# Reading a nanobody interface on an Actinomadura carbohydrate-binding protein, mutation by mutation

## How the starting design sits

The target is a carbohydrate-binding protein from Actinomadura, and the sequence used here may be just one domain of it. The binder is a nanobody, a single antibody domain that makes contact mainly through three loops, CDR1, CDR2 and CDR3. Residues are counted straight along each chain, not by an antibody numbering scheme.

Target sequence: MAGASGSWLKFADAALGSSTGRVTARVAGTSATTIEVRLDRPDGPRAGTLTVPSTADDYTYKEITAPLTGARGDRDVYLVFKGETRLSTLSLTP

Starting nanobody: DVQLVESGGGLVQPGGSLRLSCAYSGSSFRLFRADWYRQAPGKERELVAGIYSRDPDYADSTNYADSVKGRFTISRDSAKNTVYLQMNSLKPEDTAVYYCNALFPGSLTARAYWGQGTQVTVSS

Folding the sequences together gives this model.
């Protein structure tokens, strides 16, 4: 499990290049929620939002993706969890 | 690649104690979050305890399933690359295979890994 509501995963000094255009994650959980992609601070500019669906159970994973805007340069990047969800993979890609 | 190895399981009487260890290796990135899960025969795998840090400079935060609060304590020793689950006041319903699950961030990725599990049996 990657986080509970109010927690975050930080990528320090992430090398986003000229543009990092997508976030993709494999998630599981019985409650729908969101994961916000924030720049520089946990309450910083929001580059994107993953919509996390409920799944059949805590071990049934679905792949979700969202576009990112403004994600460029060398930035701290925060994935802010707005509820309980289990995370098996996550990536930031062009 | 990251590998997780659980140990410390065994047979114990009700009221006894065990300390589980989850040793990890193979990542140059810091451990972000580790969880202990358990699975009893015929049941779904359930979260038992978790430990994480909001930021590498912050103290760890912990959470527990209601069924183990006050009896189990999750902790870690970063110098030994190990996460622990101290289990006190064990009950027959704690009988299960215990699994470690750990999330490691990379530069633009994060991935969770599972150990193979360690058996805990609480019986008279």
């Amino acid at each position: 499990m990657a986080g509970a509501s109010g927690s975050w995963l930080k990528f320090a000094d992430a090398a986003l290049g000229s543009s990092t255009g997508r976030v993709t994650a494999r998630v599981a959980g019985t409650s729908a929620t969101t994961i916000e992609v924030r720049l520089d601070r946990p309450d910083g500019p929001r580059a994107g939002t993953l919509t996390v669906p409920s799944t059949a159970d805590d071990y049934t994973y679905k792949e979700i993706t969202a576009p990112l805007t403004g994600a460029r340069g060398d930035r701290d990047v925060y994935l802010v969890f707005k509820g309980e969800t289990r995370l098996s993979t996550l990536s930031l890609t062009p | 690649d990251v590998q997780l190895v659980e140990s410390g399981g065994g047979l114990v009487q009700p009221g006894g104690s065990l300390r589980l260890s989850c040793a990890y290796s193979g990542s140059s990135f810091r451990l972000f979050r580790a969880d202990w899960y358990r699975q009893a025969p015929g049941k779904e795998r359930e979260l038992v305890a978790g430990i994480y840090s909001r930021d590498p400079d912050y103290a760890d935060s912990t959470n527990y399933a209601d069924s183990v609060k006050g009896r189990f304590t999750i902790s870690r020793d970063s110098a030994k690359n190990t996460v622990y689950l101290q289990m006190n006041s064990l009950k027959p319903e704690d009988t299960a295979v215990y699994y470690c699950n750990a999330l490691f961030p990379g530069s633009l990725t994060a991935r969770a890994y599972w150990g193979q599990g360690t058996q805990v049996t609480v019986s008279s």

Every structure and every verdict below comes from computation; nobody has measured binding for any of these designs.

In the starting model, CDR3 runs beside the target stretch from Ser88 to Leu92. The binder's Leu108, Ala110 and Ala112 form backbone-to-backbone hydrogen bonds with the target's Leu92, Leu90 and Ser88, much as neighboring strands do in a sheet. The side chain of Leu108 also lies against the target's Ala14 and Leu92.

CDR1 covers the start of the target chain. The binder's Phe32 rests on the target's Leu9, Arg33 lies over Met1 and Ala2, and the side chains of Arg33 and Asp35 both hydrogen-bond to the backbone of Met1. In CDR2, Tyr52 touches the target's Ser7, Arg54 lies on Trp8, and Asp55 forms a salt bridge with Lys10. Framework residues add a rim of contacts: Tyr37 meets the target's Arg86, while Arg45 and Trp114 meet Tyr59. One feature looks awkward, because the binder's Glu44 sits near the target's Asp57, and both are negative.

## CDR3 and CDR2 around Lys10 and Phe11

The first mutant is p.Gly106Leu, in CDR3. Gly106 has no side chain to offer and only grazes the target's Phe11. The mutant ranks worse than the starting design, which remains the current lead. Leu106 finds no lasting partner on the target, although the binder's Asp55 now also lies against Lys10. A likely reason is that a greasy side chain has been added where nothing greasy receives it.

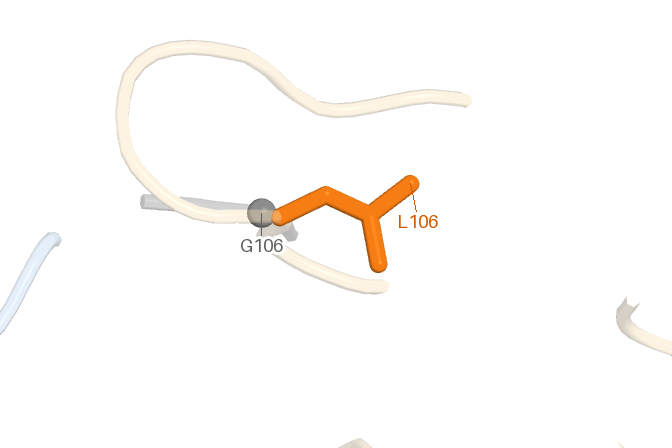
Close-up of p.Gly106Leu, with the old side chain in gray and the new one in orange; no target residue (these would be blue) is close enough to be drawn. Only one of the repeated predictions is pictured each time, with dashes for its possible hydrogen bonds; the discussion ignores those that don't recur across predictions.

Next comes p.Arg54Pro in CDR2, where the long side chain of Arg54 lies on the target's Trp8. This mutant is expected to enhance affinity, and it becomes the current lead. Pro54 makes only light contact with Trp8 and Lys10, so a gain in contact cannot be the explanation. Charge may be: arginine is positive, and so is the nearby Lys10, so an uncharged residue should remove some repulsion.

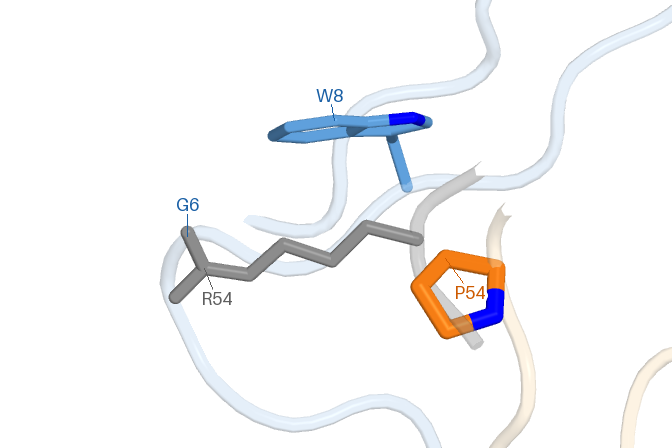
Close-up of p.Arg54Pro near the target's Gly6 and Trp8.

## CDR1 and CDR3 along the Leu87 to Leu92 stretch

The triple mutant p.Arg33Tyr/p.Leu103Met/p.Arg111Thr changes one CDR1 residue and two in CDR3. In the current lead, Arg33 lies against the target's Met1, Leu103 against Leu9, and Arg111 has only loose contact with Ser88 and Thr89. The triple mutant comes out behind in the prediction, and the lead does not change. Yet its contacts look richer. Tyr33 keeps Met1 and adds a side-chain hydrogen bond to the backbone of Leu87, Met103 shifts to Leu87, Ser88 and Thr89, and the binder's Ala110 now touches Phe11. Thr111 is as loosely placed as the arginine was. These contacts don't explain the result, and with three mutations together none can be singled out.

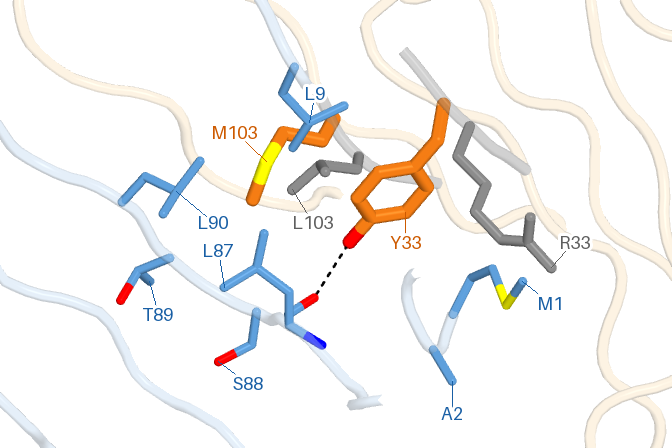
Close-up of p.Arg33Tyr and p.Leu103Met near the target's Met1, Leu9, Leu87, Ser88 and Thr89.

The mutation p.Leu108Phe falls in the middle of CDR3's contact with the target. Leu108 combines its backbone pairing to Leu92 with side-chain contact to the same residue. By the model, this mutant is far less likely to bind, and Leu108 stays in the lead. The prediction no longer settles on a reliable arrangement, so any contacts drawn for Phe108 deserve little trust. The aromatic ring is bulkier than leucine and may simply not fit beside Ala14 and Leu92.

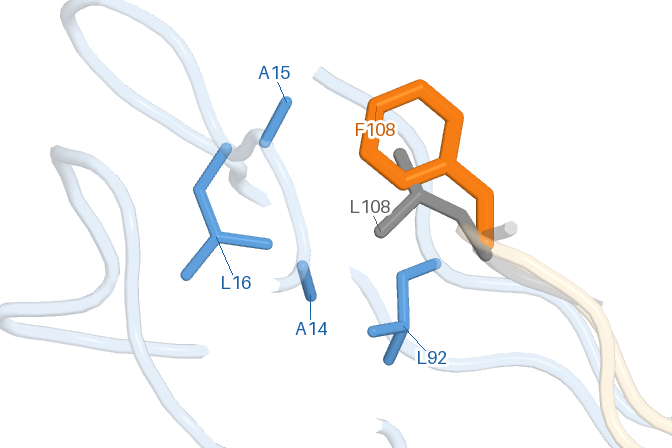
Close-up of p.Leu108Phe near the target's Ala14, Ala15, Leu16 and Leu92.

In p.Arg111Ser, a long, charged CDR3 residue becomes a short, neutral one. Arg111 has only glancing contact with the target's Ser88 and Thr89. The mutant ranks level with the current lead, which is kept. Ser111 touches the same two residues just as lightly, so there was probably little to lose. This also suggests that losing Arg111 is not in itself costly, though threonine, the replacement in the earlier triple mutant, is not tested alone.

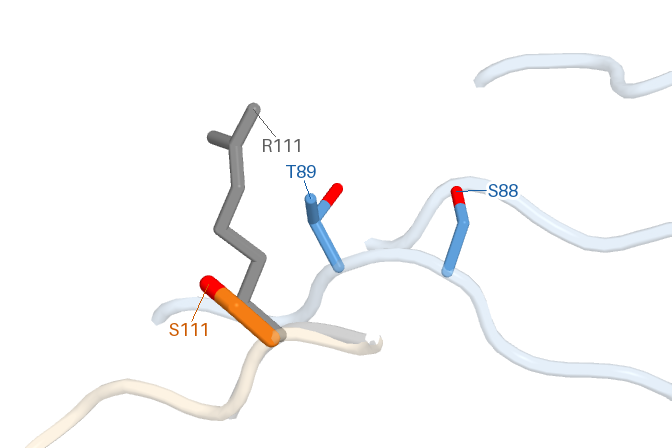
Close-up of p.Arg111Ser near the target's Ser88 and Thr89.

Back at position 108, p.Leu108Tyr again replaces the leucine that pairs with the target's Leu92 and lies against it. This mutation is predicted to impair binding severely, and the lead keeps its leucine. As with phenylalanine, the modelled complex is not reliable. Tyrosine is just as bulky and also brings a polar hydroxyl, so poor fit remains the simplest inference.

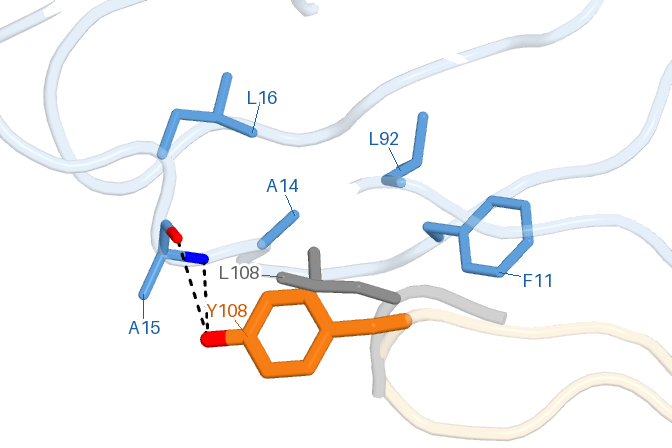
Close-up of p.Leu108Tyr near the target's Phe11, Ala14, Ala15, Leu16 and Leu92.

A gentler change at the same place is p.Leu108Ile, which keeps the size and greasiness of the side chain that meets Leu92 and alters only its branching. It ranks worse than the current lead, though the drop is smaller than with either aromatic residue. Ile108 still touches Ala14 and Leu92 and keeps the backbone pairing, and the binder's Ala110 even gains contact with Phe11. The listed contacts therefore don't account for the loss. Side-chain shape, the one thing that differs, may matter here.

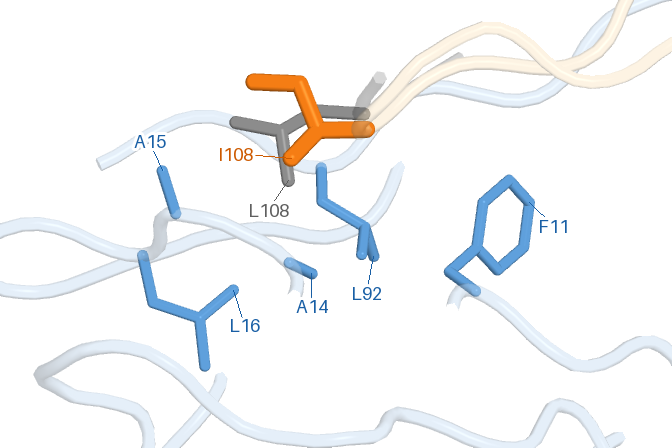
Close-up of p.Leu108Ile near the target's Phe11, Ala14, Ala15, Leu16 and Leu92.

Two residues along, p.Ala110Glu puts a long, negative side chain where a methyl group had been. Ala110 contributes a backbone-to-backbone hydrogen bond with the target's Leu90. The mutant is expected to reduce affinity by a large margin, and alanine stays. The model offers no dependable placement for Glu110. A charged group is a poor match for greasy neighbors such as Leu90, which probably counts against it.

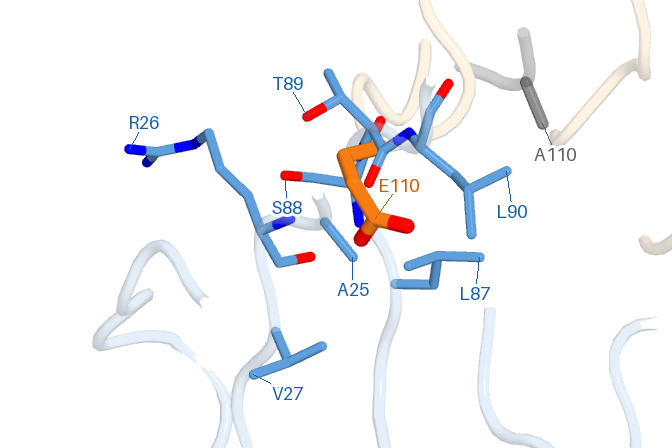
Close-up of p.Ala110Glu, laid onto the earlier design's pose, near the target's Ala25, Arg26, Val27, Leu87, Ser88, Thr89 and Leu90.

The mutant p.Leu103Gln swaps a greasy CDR3 side chain for a polar one of similar length. Leu103 rests against the target's Leu9. The mutant comes out far behind in the prediction, and the lead retains Leu103. Here too the modelled complex loses its certainty. Glutamine's polar amide would be a weak partner for Leu9, which fits the result.

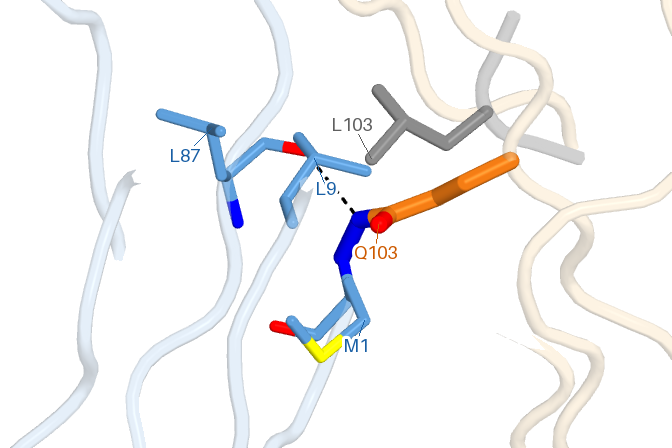
Close-up of p.Leu103Gln near the target's Met1, Leu9 and Leu87.

With p.Asn101Tyr, a small polar CDR3 residue that only skims the target's Arg86 becomes a large aromatic one. The mutant is less likely to bind, by the model, so Asn101 stays. On paper Tyr101 does more: it lies against Ala2 and Arg86, and its side chain hydrogen-bonds to the backbone of Leu87. The contacts don't explain the lower rank, and they show that a longer list of contacts is no guarantee of a better design.

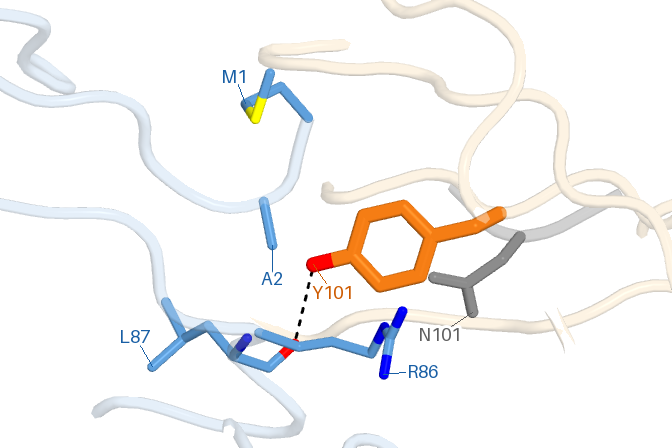
Close-up of p.Asn101Tyr near the target's Met1, Ala2, Arg86 and Leu87.

## CDR2 beside the start of the target chain

The triple mutant p.Arg33Tyr/p.Tyr52Ile/p.Leu103Met reuses two mutations seen above and pairs them with a new one in CDR2. In the current lead, Arg33 lies on the target's Met1 and Leu103 on Leu9. Tyr52 covers Ser7 and Trp8, and its side chain hydrogen-bonds to the backbone of Trp8. This mutant ranks better and becomes the current lead.

Tyr33 now lies against Met1 and Ala2 and makes its side-chain hydrogen bond to the backbone of Leu87. Met103 meets Leu87 and Ser88, and the binder's Ala110 reaches Phe11. Ile52 has only slight contact with Met1, Ala2 and Ser7, while the binder's Arg45 no longer lies against Tyr59. The earlier triple mutant shared Tyr33 and Met103 but carried Thr111 in place of Ile52. Either Ile52 helps or Thr111 hurts, or both; the two results cannot separate these.

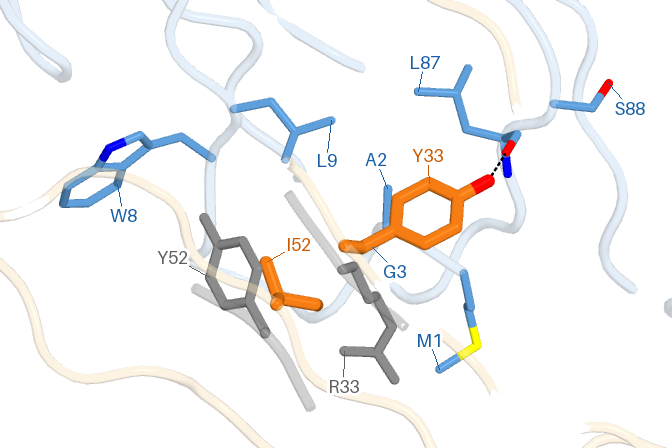
Close-up of p.Arg33Tyr and p.Tyr52Ile near the target's Met1, Ala2, Gly3, Trp8, Leu9, Leu87 and Ser88.

The mutation p.Ile52Val trims one carbon from the new CDR2 residue, which sits loosely by the target's Met1, Ala2 and Ser7. Its predicted affinity is essentially unchanged, and the lead keeps Ile52. Val52 grazes Met1 and Ser7. Both side chains are small, greasy and lightly engaged, so near-equivalence is reasonable.

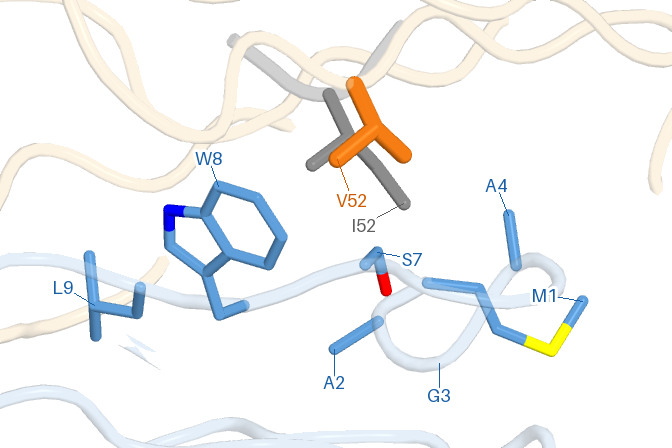
Close-up of p.Ile52Val near the target's Met1, Ala2, Gly3, Ser7, Trp8 and Leu9.

## CDR3 and CDR2 at Ser91, Trp8 and Phe11

In p.Thr109Phe, a modest CDR3 residue resting on the target's Ser91 becomes a large aromatic one. The mutant ranks worse, and Thr109 remains. Phe109 still lies against Ser91, and the binder's Asp55 regains a salt bridge with Lys10, so nothing obvious is lost. A large greasy ring may be poorly matched to a small polar serine.

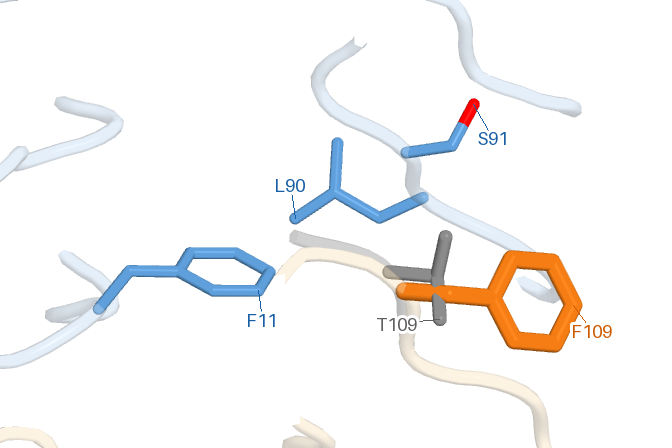
Close-up of p.Thr109Phe near the target's Phe11, Leu90 and Ser91.

The mutant p.Phe32Met/p.Pro54Ile/p.Ala110Val touches all three loops. Phe32 rests on the target's Leu9, Pro54 on Trp8, and Ala110 on Phe11 while keeping its backbone pairing with Leu90. The combination is predicted to impair binding strongly, and none of it is carried forward. The model gives no trustworthy position for the new side chains. Each mutation replaces a residue already in contact, so any of them could be responsible.

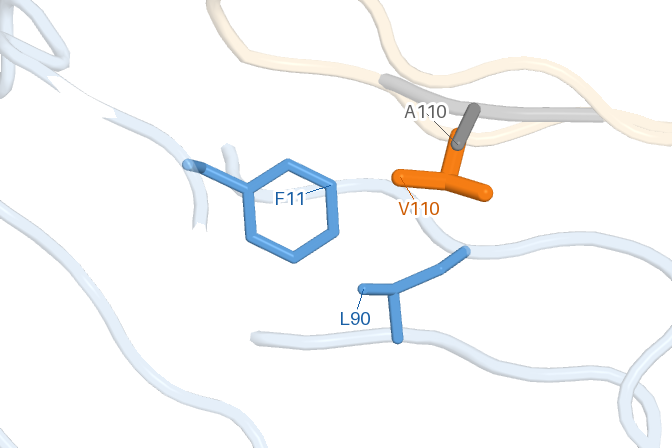
Close-up of p.Ala110Val near the target's Phe11 and Leu90.

Another combination, p.Asp55Leu/p.Tyr58Trp/p.Ala110Ile, changes two CDR2 residues and again Ala110. Asp55 sits loosely near the target's Trp8, Lys10 and Tyr78, Tyr58 lies on Trp8, and Ala110 has the contacts just described. This mutant is much less likely to bind, by the model, and the lead is unchanged. The predicted complex is again unreliable. Leucine gives up a negative charge near the positive Lys10, which may contribute, but the three mutations cannot be told apart.

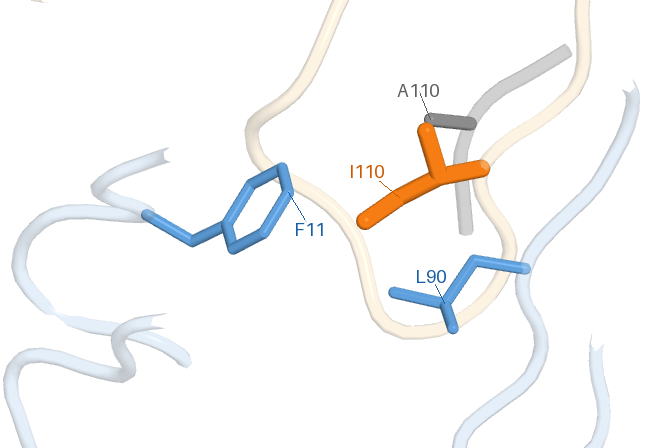
Close-up of p.Ala110Ile near the target's Phe11 and Leu90.

## CDR1 at Met1, and CDR3 at Leu9 and Phe11

The mutation p.Tyr33Arg restores the original CDR1 residue in the newer background. Tyr33 lies against the target's Met1 and Ala2, and its side chain hydrogen-bonds to the backbone of Leu87. The mutant comes out behind in the prediction, so tyrosine stays. Arg33 still covers Met1 and Ala2, but its side chain now bonds to the backbone of Ala2 instead.

Elsewhere, the binder's Asp55 gains a salt bridge with Lys10, Arg111 settles on Thr89, and Met103 trades Ser88 for Met1, while Asp35 loses its bond to the backbone of Met1. The lost link to Leu87 may be what costs most. This single change isolates position 33: in this background, tyrosine is favored over arginine.

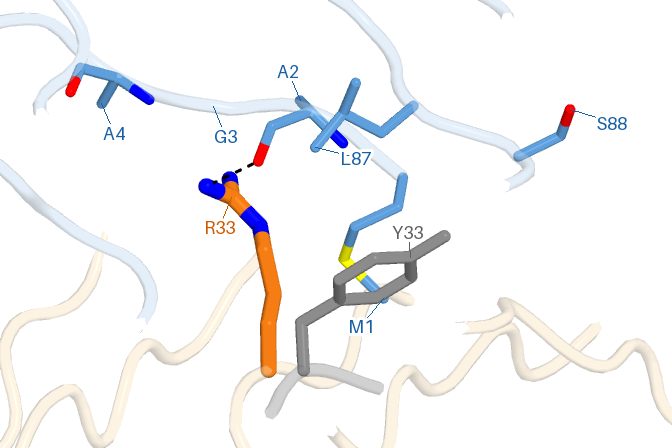
Close-up of p.Tyr33Arg near the target's Met1, Ala2, Gly3, Ala4, Leu87 and Ser88.

At position 105 of CDR3, p.Pro105Val exchanges one compact greasy residue for another. Pro105 lies against the target's Phe11. This mutation is predicted to improve binding, and its mutant becomes the current lead. Val105 touches both Leu9 and Phe11, and that extra greasy contact is a plausible reason.

Other contacts move as well. The side chain of the binder's Arg30 hydrogen-bonds to the backbone of Lys10, Pro54 pairs with Lys10 backbone to backbone, and Arg111 rests on Thr89. In exchange, Tyr33 leaves Ala2 and Ala110 leaves Phe11.

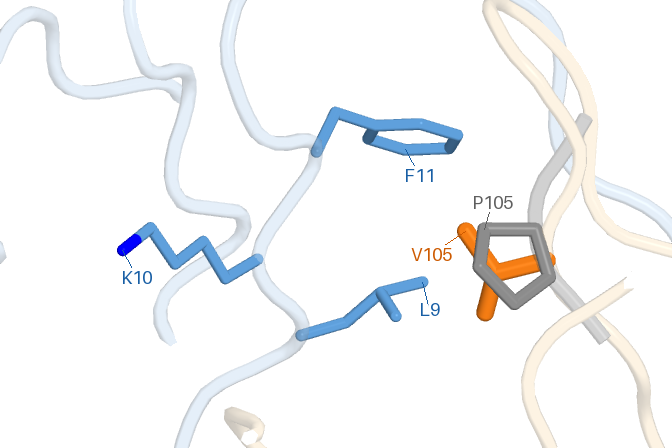
Close-up of p.Pro105Val near the target's Leu9, Lys10 and Phe11.

The mutant p.Ser28Gly alters a CDR1 residue that has no stable contact with the target. It ranks about equal to the current lead, which is retained. Gly28 has no stable contact either, and the only recorded shift is that the binder's Arg111 no longer rests on Thr89. A residue away from the interface has little direct say in binding.

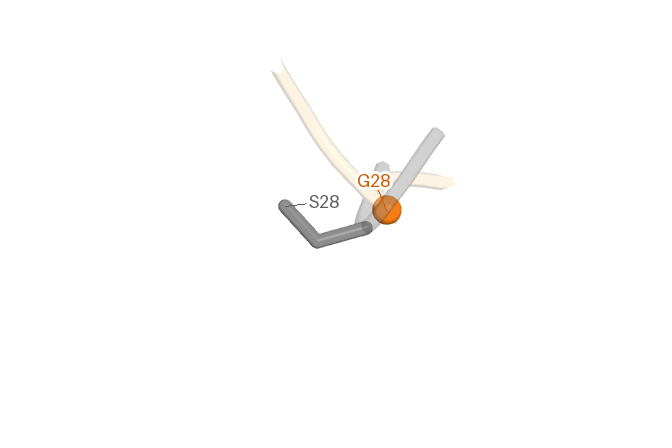
Close-up of p.Ser28Gly; no target residue is close enough to be drawn.

Finally, p.Tyr33Met tests a flexible, greasy side chain where Tyr33 lies on the target's Met1 and hydrogen-bonds to the backbone of Leu87. The mutant is expected to reduce affinity, and Tyr33 stays. Met33 covers Met1 and Ala2, the side chain of the binder's Asn101 bonds to the backbone of Met1, and Met103 moves from Thr89 toward Met1. The hydrogen bond to Leu87 is gone, as it was with arginine, and methionine has no hydroxyl to replace it.

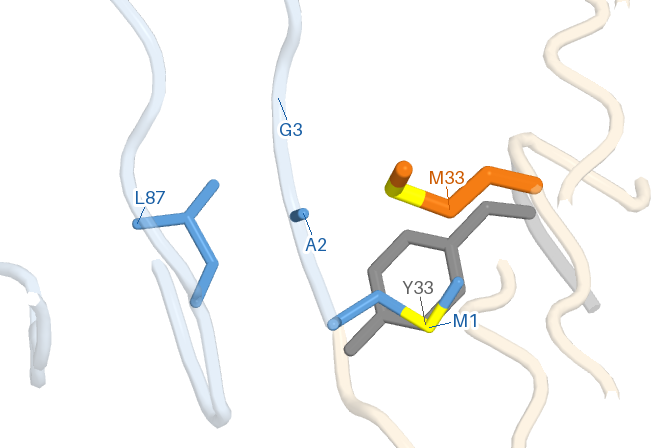
Close-up of p.Tyr33Met near the target's Met1, Ala2, Gly3 and Leu87.

## The final design

The best design overall is the p.Pro105Val mutant. It differs from the start by Tyr33, Ile52, Pro54, Met103 and Val105, and it ranks far better than the start in the prediction, with a confidently modelled interface.

Final nanobody: DVQLVESGGGLVQPGGSLRLSCAYSGSSFRLFYADWYRQAPGKERELVAGIISPDPDYADSTNYADSVKGRFTISRDSAKNTVYLQMNSLKPEDTAVYYCNAMFVGSLTARAYWGQGTQVTVSS

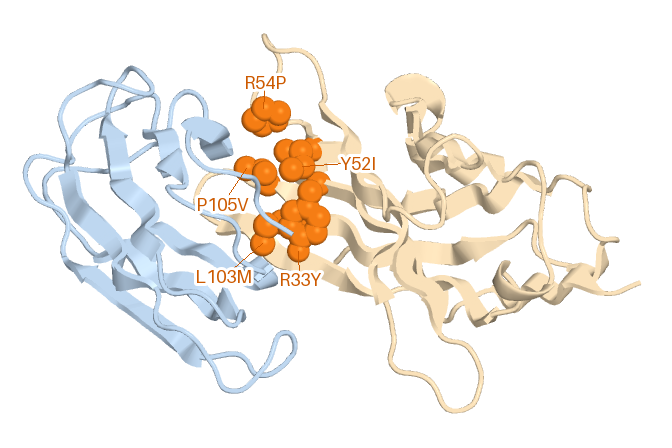
The whole final complex, with the target in pale blue, the binder in pale orange and the side chains that differ from the start as orange spheres.

## What this target wants from a binder

The predictions favor a CDR3 that pairs by its backbone with the target's Ser88, Leu90 and Leu92. Leucine suits position 108 best among the residues tried: isoleucine ranks worse, and the aromatic residues far worse. At 110, alanine is the safe choice. Glutamate does great damage alone, while valine and isoleucine fail only in combinations, so their own effect is unknown.

Around the target's Leu9 and Phe11, the predictions favor compact greasy side chains. Valine beats proline at 105, and glutamine in place of leucine at 103 is strongly disfavored. Methionine at 103 belongs to the final design, but its separate value is untested.

At 33, the predictions favor a side chain that covers Met1 and also hydrogen-bonds to the backbone of Leu87. Tyrosine does both, and arginine and methionine each rank worse in its place. Near Trp8 and Lys10, proline is preferred to the positive arginine at 54, and the negative Asp55 and Asp57 of the final binder both form salt bridges with Lys10. Keeping those charges seems prudent, though Asp55 is only tested within a triple mutant.

Extra bulk is best avoided at 101, 106 and 109, where each larger residue tried ranks worse. Positions 28 and 111 tolerate the small residues tried alone, and 52 accepts isoleucine or valine equally. These are the places where the model leaves the most freedom.